The starting design was an antibody Fv that sat across a stretch of strand and loop on its target, hemagglutinin from Gammaproteobacteria (possibly a single domain of it). All structures and binding effects here were computed, not measured.

Target: MKEFLTQPGFGAQIKNSTQKTSQIYQGQSVYKANNNIGQVIKKGDQLYLDGQHKNHLEVFDNKGKFKAVLNLDGTVNQPKTDAAKGRKL

Starting design: VH: QVQLVQSGAEVKKPGSSVKVSCKASGGTLSNYEIHWVRQAPGQGLEWMGIIDVTKGHTYYNQRFKGRVTITADESTSTAYMELSSLRSEDTAVYYCARVDLRREDEIFFDVWGQGTLVTVSS VL: DIVMTQTPLSLSVTPGQPASISCRSSQSLLDNRGKNDLHWYLQKPGQSPQLLIYEASNRFSGVPDRFSGSGSGTDFTLKISRVEAEDVGVYYCMQGDEAPFTFGQGTKLEIK

Here is the predicted structure of the unmutated complex.
């Protein structure tokens, strides 16, 4: 996660618009959005970096319901989004 | 005010399993993580794993390679750690400790159990 | 895994004198809001660890003001302005940034 947050572009957006929480999911810290980020992430949404491959973000709403998987450039990963339906944080 | 009270010391043979309990007294474990940390005699602290008591999510230190199982019973405010396939190197004091999930971005242990000595010997 | 390195591993202090313990991490513990996920514990002889300092510099409830923490990123320091007999034990730093959460080796403080 920290390496991603040092990147320009989407990494910088996430860095500046989220806060780390004390919640751990699959060995990764959960981050909470302080404001809307792009078209997918809304204020209060929760996200974590995939612990296995560390190449995408999983996004959940403020109640922990799965929303989408994002690539590290901020675009939707539709195949992983479809495969992740029904996950809960 | 809240205390974590652990089960008593155990003596085990190599190859067996041990299950240590950790009960909240004067409070609940709802909205807390319970972490397990061990300390071999004369050694430092080693983190073993976590459970989110309400949601049941677990994560284990890979150094234990599936020998650790952490569970919780929210209705009794009790967490458990089971270590299987015991070796002499597993002789240690085992601690439970809590993290308050209502505090944002704070992974530190504000309350520790008293510790449970597990001795593994032939 | 984040490696935590403490120095010294042992120190012997005359009562009333200051003590200083260093902790270094193999990567930055600074989060995106400017907080450091670095915590200090004291384990007194025969006792469980107890929290002293959280987030590098915040004293936990009931901790005397002679204890102070400082540092950021990868370098952290715990200071005791005047060591007392009750301060004897082993001091550990811990990173709370990434699982597996890891501790320094410990610094044993003794009274001279």
């Amino acid at each position: 996660m920290k390496e991603f947050l040092t990147q320009p572009g989407f990494g910088a957006q996430i860095k500046n618009s989220t806060q780390k929480t004390s919640q751990i999911y699959q060995g990764q810290s959960v981050y909470k959005a302080n404001n809307n980020i792009g078209q997918v992430i809304k204020k209060g949404d929760q996200l974590y970096l995939d612990g296995q491959h560390k190449n995408h973000l999983e996004v959940f709403d403020n109640k922990g319901k799965f929303k989408a998987v994002l690539n590290l450039d901020g675009t939707v990963n539709q195949p992983k989004t479809d495969a992740a339906k029904g996950r809960k944080l | 005010q809240v205390q974590l009270v652990q089960s008593g010391a155990e003596v085990k043979k190599p190859g067996s399993s041990v299950k240590v309990s950790c009960k909240a007294s004067g409070g609940t474990l709802s909205n807390y993580e319970i972490h397990w940390v061990r300390q071999a005699p004369g050694q430092g602290l080693e983190w073993m794993g976590i459970i989110d008591v309400t949601k049941g999510h677990t994560y284990y230190n890979q150094r234990f390679k599936g020998r650790v199982t952490i569970t919780a019973d929210e209705s009794t405010s009790t967490a458990y750690m089971e270590l299987s396939s015991l070796r002499s190197e597993d002789t240690a004091v085992y601690y439970c400790a809590r993290v308050d999930l209502r505090r944002e971005d704070e992974i530190f242990f504000d309350v520790w159990g008293q510790g449970t000595l597990v001795t593994v010997s032939s | 895994d984040i490696v935590m390195t403490q120095t010294p591993l042992s120190l012997s202090v005359t009562p009333g004198q200051p003590a200083s313990i260093s902790c270094r991490s193999s990567q930055s513990l600074l989060d995106n809001r400017g907080k450091n996920d670095l915590h200090w514990y004291l384990q007194k002889p025969g006792q469980s660890p107890q929290l002293l300092i959280y987030e590098a510099s915040n004293r936990f409830s009931g901790v005397p003001d002679r204890f102070s923490g400082s540092g950021s990123g990868t370098d952290f320091t715990l200071k005791i302005s005047r060591v007392e007999a009750e301060d004897v034990g082993v001091y550990y730093c811990m990173q709370g940034d990434e699982a597996p959460f890891t501790f320094g080796q410990g610094t044993k403080l003794e009274i001279k």

Numbering runs sequentially along each chain, and binder residues are marked VH or VL. The light chain held two target lysines: VL D97 formed salt bridges with K2 and K20, and VL D37 also paired with K20. Nearby, VL N32 hydrogen-bonded to target K15 and T18. On the heavy chain, CDR-H3 ran along target Q19 to S22, while CDR-H2 covered I24 to G27 and reached L89.

## Candidate 1: VH E33S

Under VH E33S, predicted binding was better, and this became the current lead. The CDR-H1 glutamate had only grazed target S22, Q23 and I24. Serine made no lasting contact, but the backbone of VH D100 gained a hydrogen bond to target S22. The benefit may have come from removing a charge that had no partner.

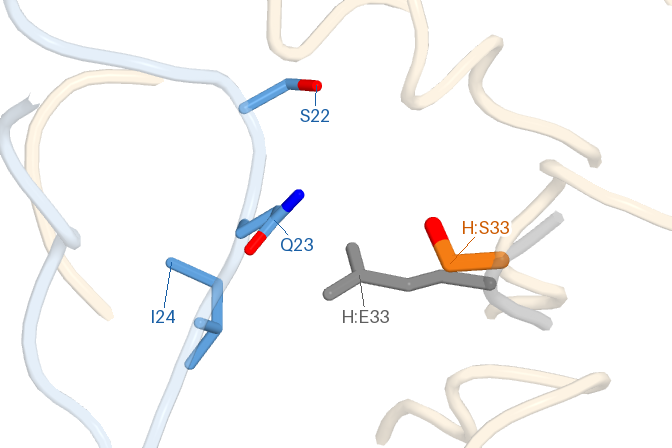
VH E33S beside target S22, Q23 and I24, with the old side chain gray, the new one orange and target residues blue. Only one of the repeated predictions is pictured each time, with dashes for its possible hydrogen bonds; only those that persist from model to model count as bonds in the text.

## Candidate 2: VL A99Q

Incorporating VL A99Q was predicted to reduce affinity sharply. The CDR-L3 alanine had just reached target G27, and with glutamine the complex could not be modelled reliably. A long side chain may not fit so near the target backbone. The swap was dropped.

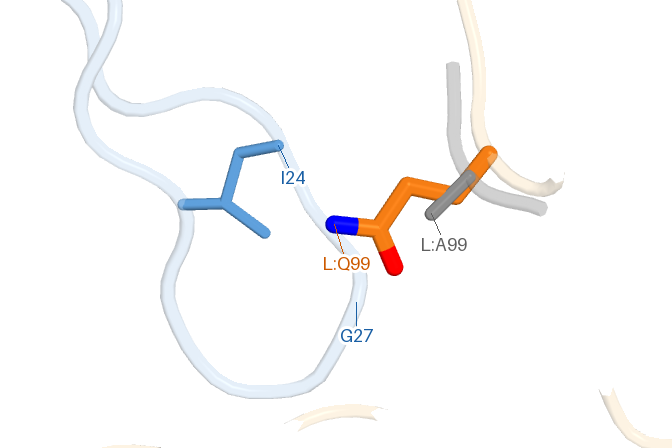
VL A99Q with target I24 and G27.

## Candidate 3: VH H57S

Against the current lead, VH H57S was computed to be strongly negative for binding. The CDR-H2 histidine had rested against target Y25 and L89, and serine held neither. A new backbone hydrogen bond from VL L29 to target K2 did not compensate, suggesting that the ring's packing mattered. Histidine stayed.

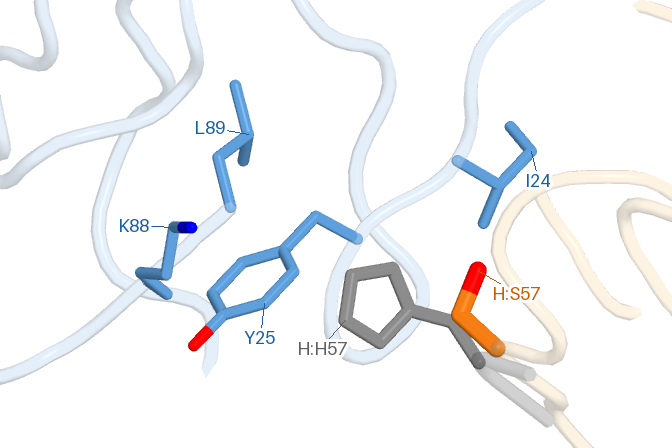
VH H57S with target I24, Y25, K88 and L89.

## Candidate 4: VH I107F + VL R33T + VL F101V

Once VH I107F + VL R33T + VL F101V were made, the binder was expected to grip about as tightly as the current lead. VH F107 kept the contact with target S22 and added I24, which VL V101 no longer reached. VL T33 still lay against target Q19 but lacked arginine's hydrogen bond to it. Gains and losses may have cancelled, and none of the swaps was kept.

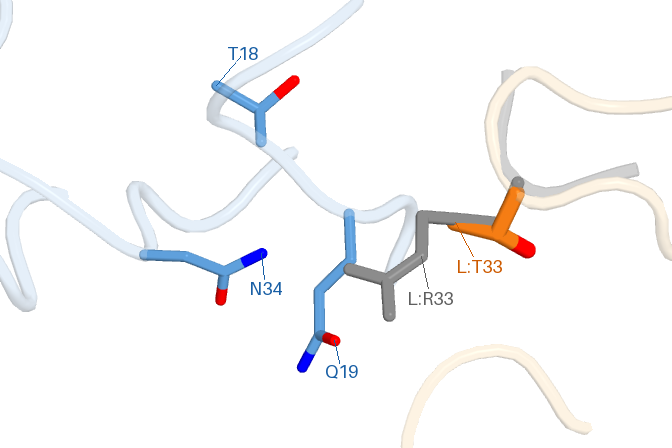
VL R33T with target T18, Q19 and N34.

## Candidate 5: VH R103H

After VH R103H, the binder was predicted to bind as before. This CDR-H3 position hydrogen-bonded to target S22 through its backbone with either residue, which probably explains why the side chain mattered little. The current lead kept arginine.

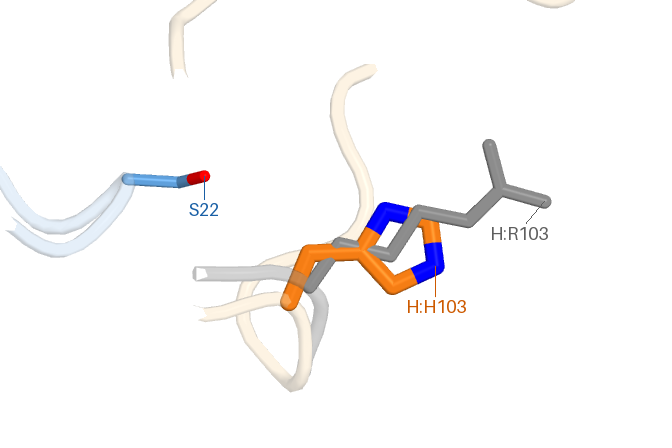
VH R103H with target S22.

## Candidate 6: VH D105T

Under VH D105T, modelled binding improved, and the swap was carried forward. The CDR-H3 aspartate had leaned on target K20 and shared a backbone-to-backbone hydrogen bond with it. Threonine only skimmed target T21 and S22, and VH D100 lost its bond to S22.

The gains appeared in the light chain. VL D31 settled against target K20, while VL N32 bonded to that lysine's backbone and met target Y31. One reading is that releasing K20 from CDR-H3 let CDR-L1 engage it more fully.

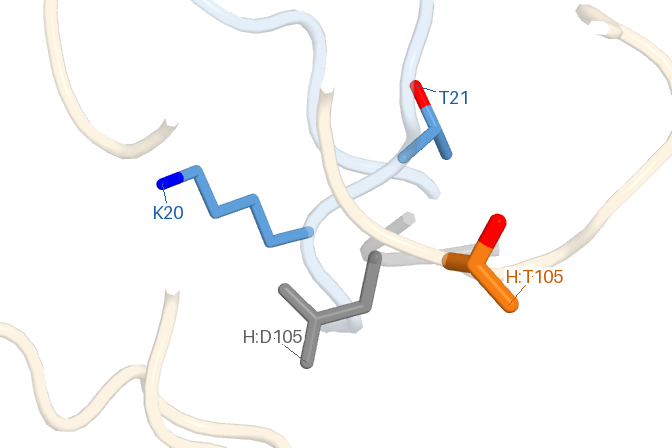
VH D105T with target K20 and T21.

## Candidate 7: VL D31R

Incorporating VL D31R greatly reduced predicted affinity. Arginine kept the contact with target K20 and bonded to its backbone, and VL R33 gained a bond to the backbone of target N16. However, VL N32 lost target K20 and Y31. A positive charge beside a lysine was plausibly costly despite the new hydrogen bonds, and aspartate stayed.

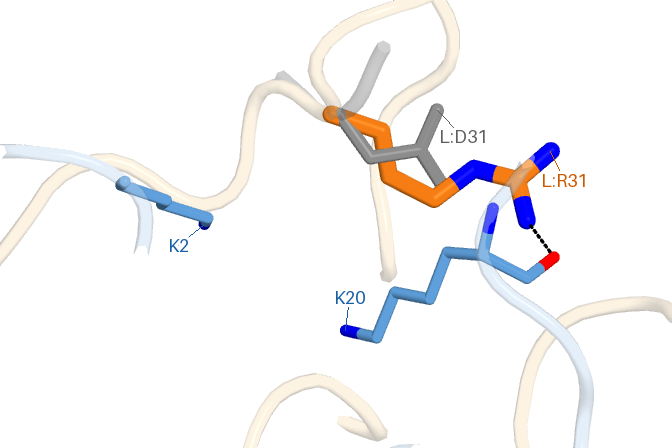
VL D31R with target K2 and K20.

## Candidate 8: VH V99T + VL L30Y + VL N32H

The computed effect of VH V99T + VL L30Y + VL N32H was strongly negative, and the set was discarded. VH position 99 remained on the fringe of target S22. VL Y30 lost the backbone hydrogen bond to target K2. VL H32 still bonded to the backbones of target K15 and T18, but gave up K20, Y31 and the T18 side chain. Disruption of CDR-L1 seems the likeliest cause, though no single swap can be blamed.

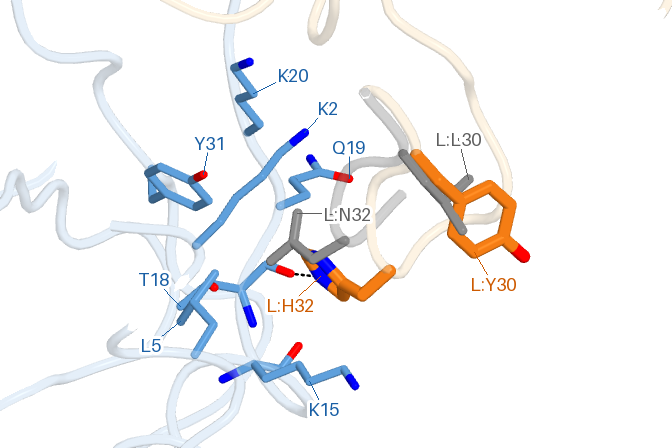
VL L30Y + VL N32H with target residues including K2, K15, T18, K20 and Y31.

## Candidate 9: VH D52Y

With VH D52Y in place, the binder was expected to grip more loosely than the current lead. The CDR-H2 aspartate had hardly met target Q23, whereas tyrosine lay against Q23 and I24 and hydrogen-bonded to the backbones of S22 and I24. These richer contacts do not explain the result. Aspartate was retained.

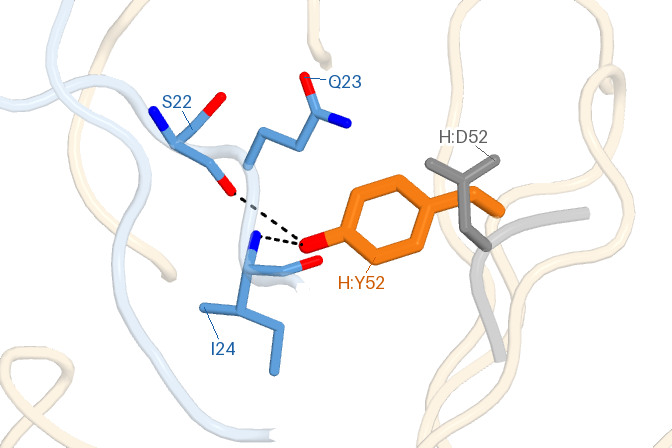
VH D52Y with target S22, Q23 and I24.

## Candidate 10: VH L101F + VL D31E + VL N32R

After VH L101F + VL D31E + VL N32R, predicted binding was far looser, with no dependable picture of the complex. VH L101 had only brushed target S22 and Q23, but VL D31 had rested on K20 and VL N32 had bonded to K15, T18 and K20. Larger residues may have upset that network, although their separate effects are unknown. The current lead stood.

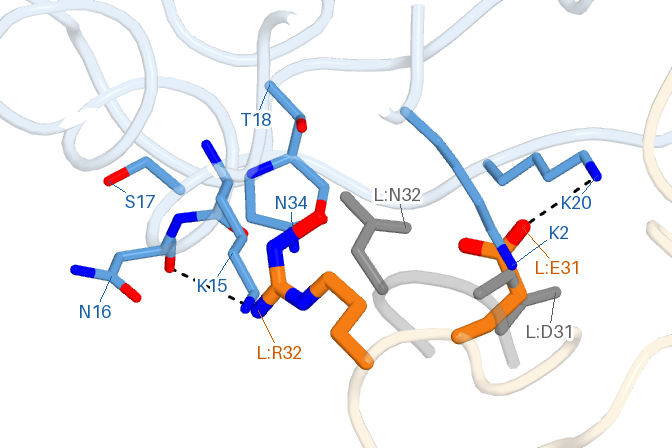
VL D31E + VL N32R with target residues including K2, K15, T18 and K20.

## Candidate 11: VH I50F + VL L30E + VL D97Q

Under VH I50F + VL L30E + VL D97Q, computed binding was much worse, and the binder's placement became uncertain. VH I50 had contacted target I24, and the VL L30 backbone had bonded to target K2. Neutral glutamine could not replace the salt bridges from VL D97 to target K2 and K20, making that swap a reasonable but unproven suspect. All three were dropped.

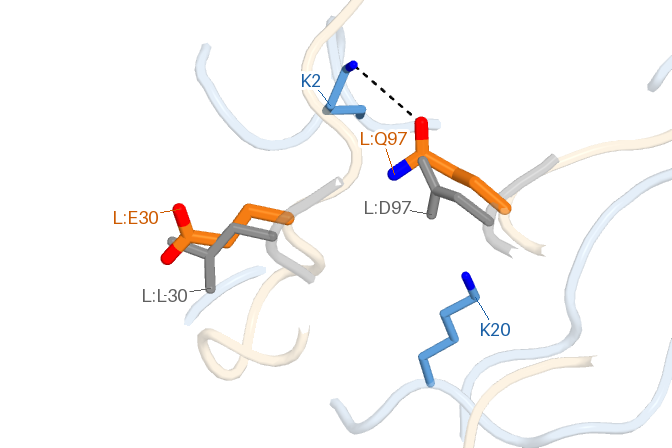
VL L30E + VL D97Q with target K2 and K20.

## Candidate 12: VL S28A

Incorporating VL S28A left predicted affinity about the same. This CDR-L1 position bonded to target K2 through its backbone, which alanine did too, so the serine hydroxyl appeared dispensable. The swap was not kept.

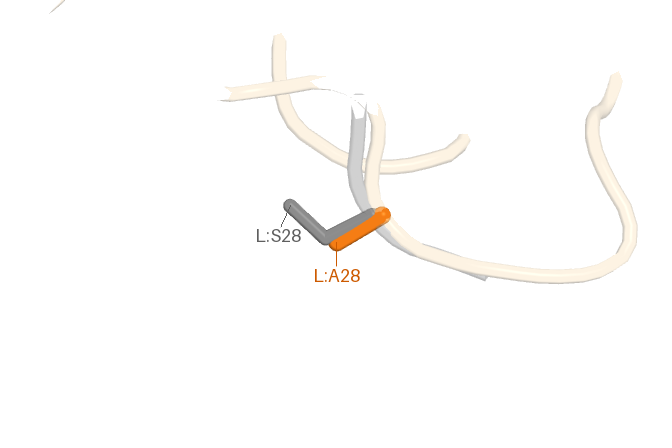
VL S28A, with no target residue near enough to be drawn.

## Candidate 13: VL D31F

Compared with the current lead, VL D31F was computed to be very unfavorable for binding. Phenylalanine still touched target K20, but VL N32 lost its bond to the backbone of target K15, and VL R33 came away from Q19. VH D100 regained its bond to target S22. As with arginine, a bulky residue without negative charge seemed to disturb its neighbors, and aspartate remained.

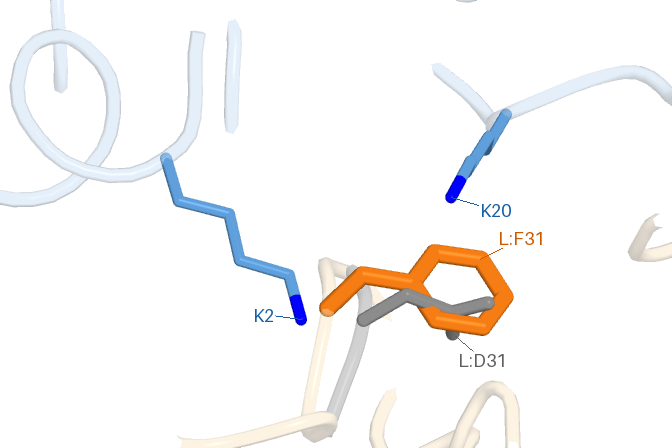
VL D31F with target K2 and K20.

## Candidate 14: VL A99T

Once VL A99T was made, the binder was expected to grip more tightly, and the swap joined the current lead. Where alanine had scarcely reached target G27, threonine fitted against it and hydrogen-bonded to its backbone. Glycine leaves its backbone accessible, and a short polar side chain apparently suited this spot where the longer glutamine had not.

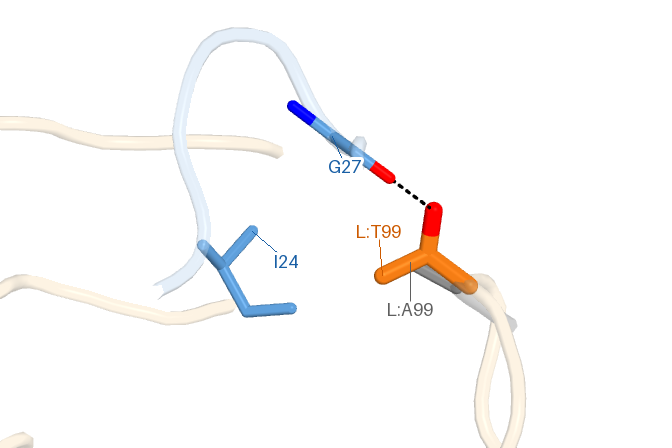
VL A99T with target I24 and G27.

## Candidate 15: VH K55I

After VH K55I, the binder was predicted to bind much more loosely. The CDR-H2 lysine had lain along target L89 and hydrogen-bonded to its backbone. Isoleucine, shorter and without a side-chain donor, made only glancing contact with target Q23 and L89. VL D31 and VL N32 also lost their hold on target K20, and new CDR-H3 contacts with Q19 and S22 evidently fell short of compensating. Lysine stayed.

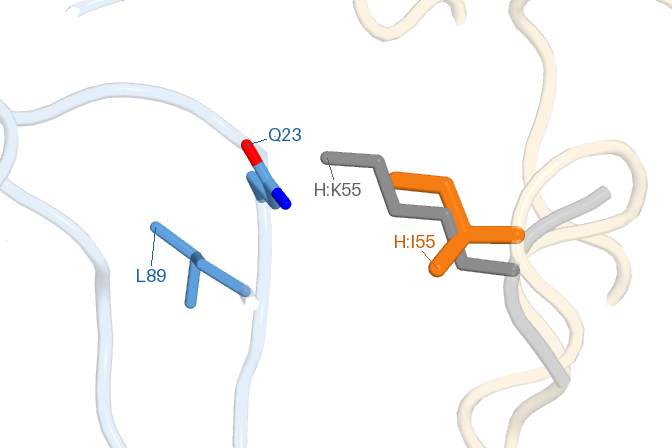
VH K55I with target Q23 and L89.

## Candidate 16: VL R33Q

Under VL R33Q, modelled binding was essentially unaffected. Arginine had rested against target Q19 and K20, while glutamine kept Q19 and bonded to the K20 backbone. VH E104 gained a bond to target Q19, but VL D31 lost K20, and VL N32 lost K20 and Y31. The exchange looked roughly even, and arginine was retained.

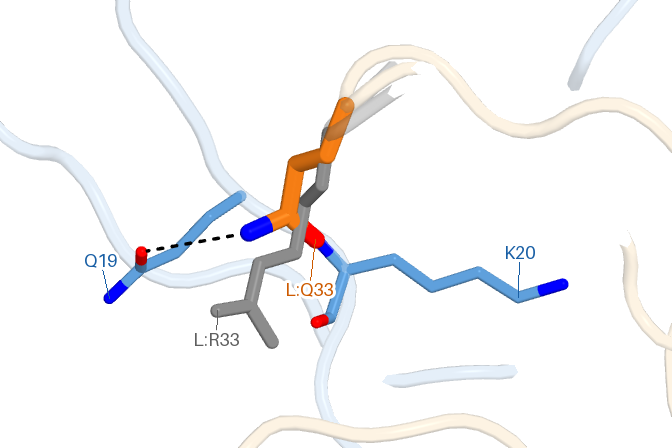
VL R33Q with target Q19 and K20.

## Candidate 17: VH I107T

Incorporating VH I107T did not appreciably alter predicted affinity. Threonine, branched like isoleucine, preserved the CDR-H3 contact with target S22. Additions elsewhere, including hydrogen bonds from VH K55 to target Q23 and from the VH E104 backbone to target S22, brought no clear benefit. The current lead was unchanged.

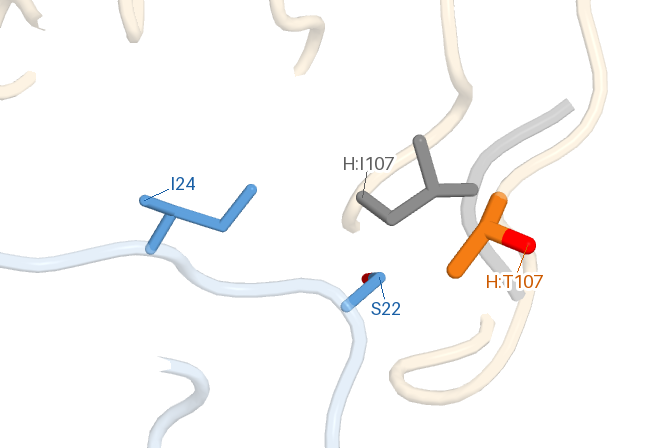
VH I107T with target S22 and I24.

## Candidate 18: VH S33N + VH E106L + VL G96T

Against the current lead, VH S33N + VH E106L + VL G96T was computed to be positive for binding, and all three were kept. VH N33 now just reached target S22, and VH L106 stayed as marginal to S22 as glutamate had been. In CDR-L3, VL T96 turned a faint contact with target K20 into a hydrogen bond through its own backbone. The VH E104 backbone also gained a bond to target S22. The loops may have seated better, but the credit cannot be divided among the swaps.

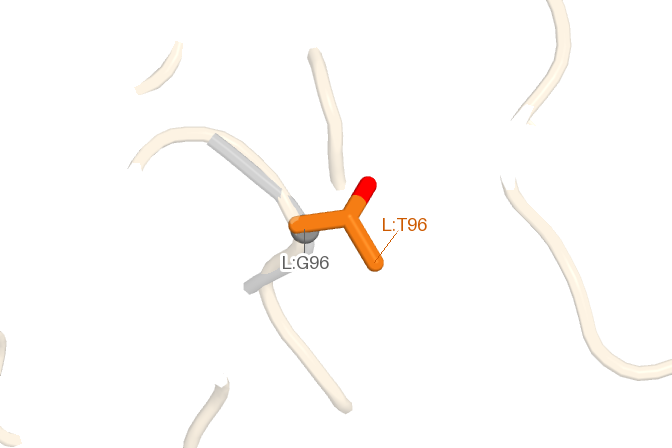
VL G96T, with no target residue near enough to be drawn.

## The final design and what the predictions favor

Candidate 18 was the best overall, with far better predicted binding than the start and a confidently modelled interface. It differed from the start by VH E33N + VH D105T + VH E106L + VL G96T + VL A99T.

Final design: VH: QVQLVQSGAEVKKPGSSVKVSCKASGGTLSNYNIHWVRQAPGQGLEWMGIIDVTKGHTYYNQRFKGRVTITADESTSTAYMELSSLRSEDTAVYYCARVDLRRETLIFFDVWGQGTLVTVSS VL: DIVMTQTPLSLSVTPGQPASISCRSSQSLLDNRGKNDLHWYLQKPGQSPQLLIYEASNRFSGVPDRFSGSGSGTDFTLKISRVEAEDVGVYYCMQTDETPFTFGQGTKLEIK

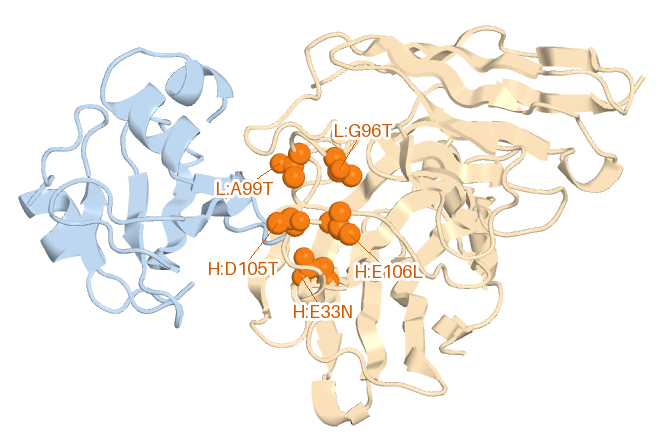
The final complex, with the target pale blue, the binder pale orange and side chains that differ from the start as orange spheres.

Around target K2 and K20, the predictions favored short acidic side chains: VL D37 and VL D97 for salt bridges, and VL D31 alongside K20. Next to them, the compact amide of VL N32 tied into the target backbone at K15, T18 and K20. Facing target G27, VL position 99 did best with a small hydrogen-bonding residue, threonine.

On the heavy chain, they favored a ring at VH H57 against target Y25 and L89, and a long donor at VH K55 for the L89 backbone. VH I50 and VH Y59 supplied packing along target I24 to G27. Small neutral residues did better than acids at VH 33 and 105, while VH 103 and 107 and VL 28 and 33 tolerated the swaps tried.

The predictions argued against bulk or positive charge at VL 31, glutamine at VL 99, tyrosine at VH 52, and shortening VH K55 or VH H57. Combinations that replaced VL N32 or VL D97 also fared badly. Extra contacts alone did not ensure better predicted binding, so each swap is best judged together with its effect on the network around target K20.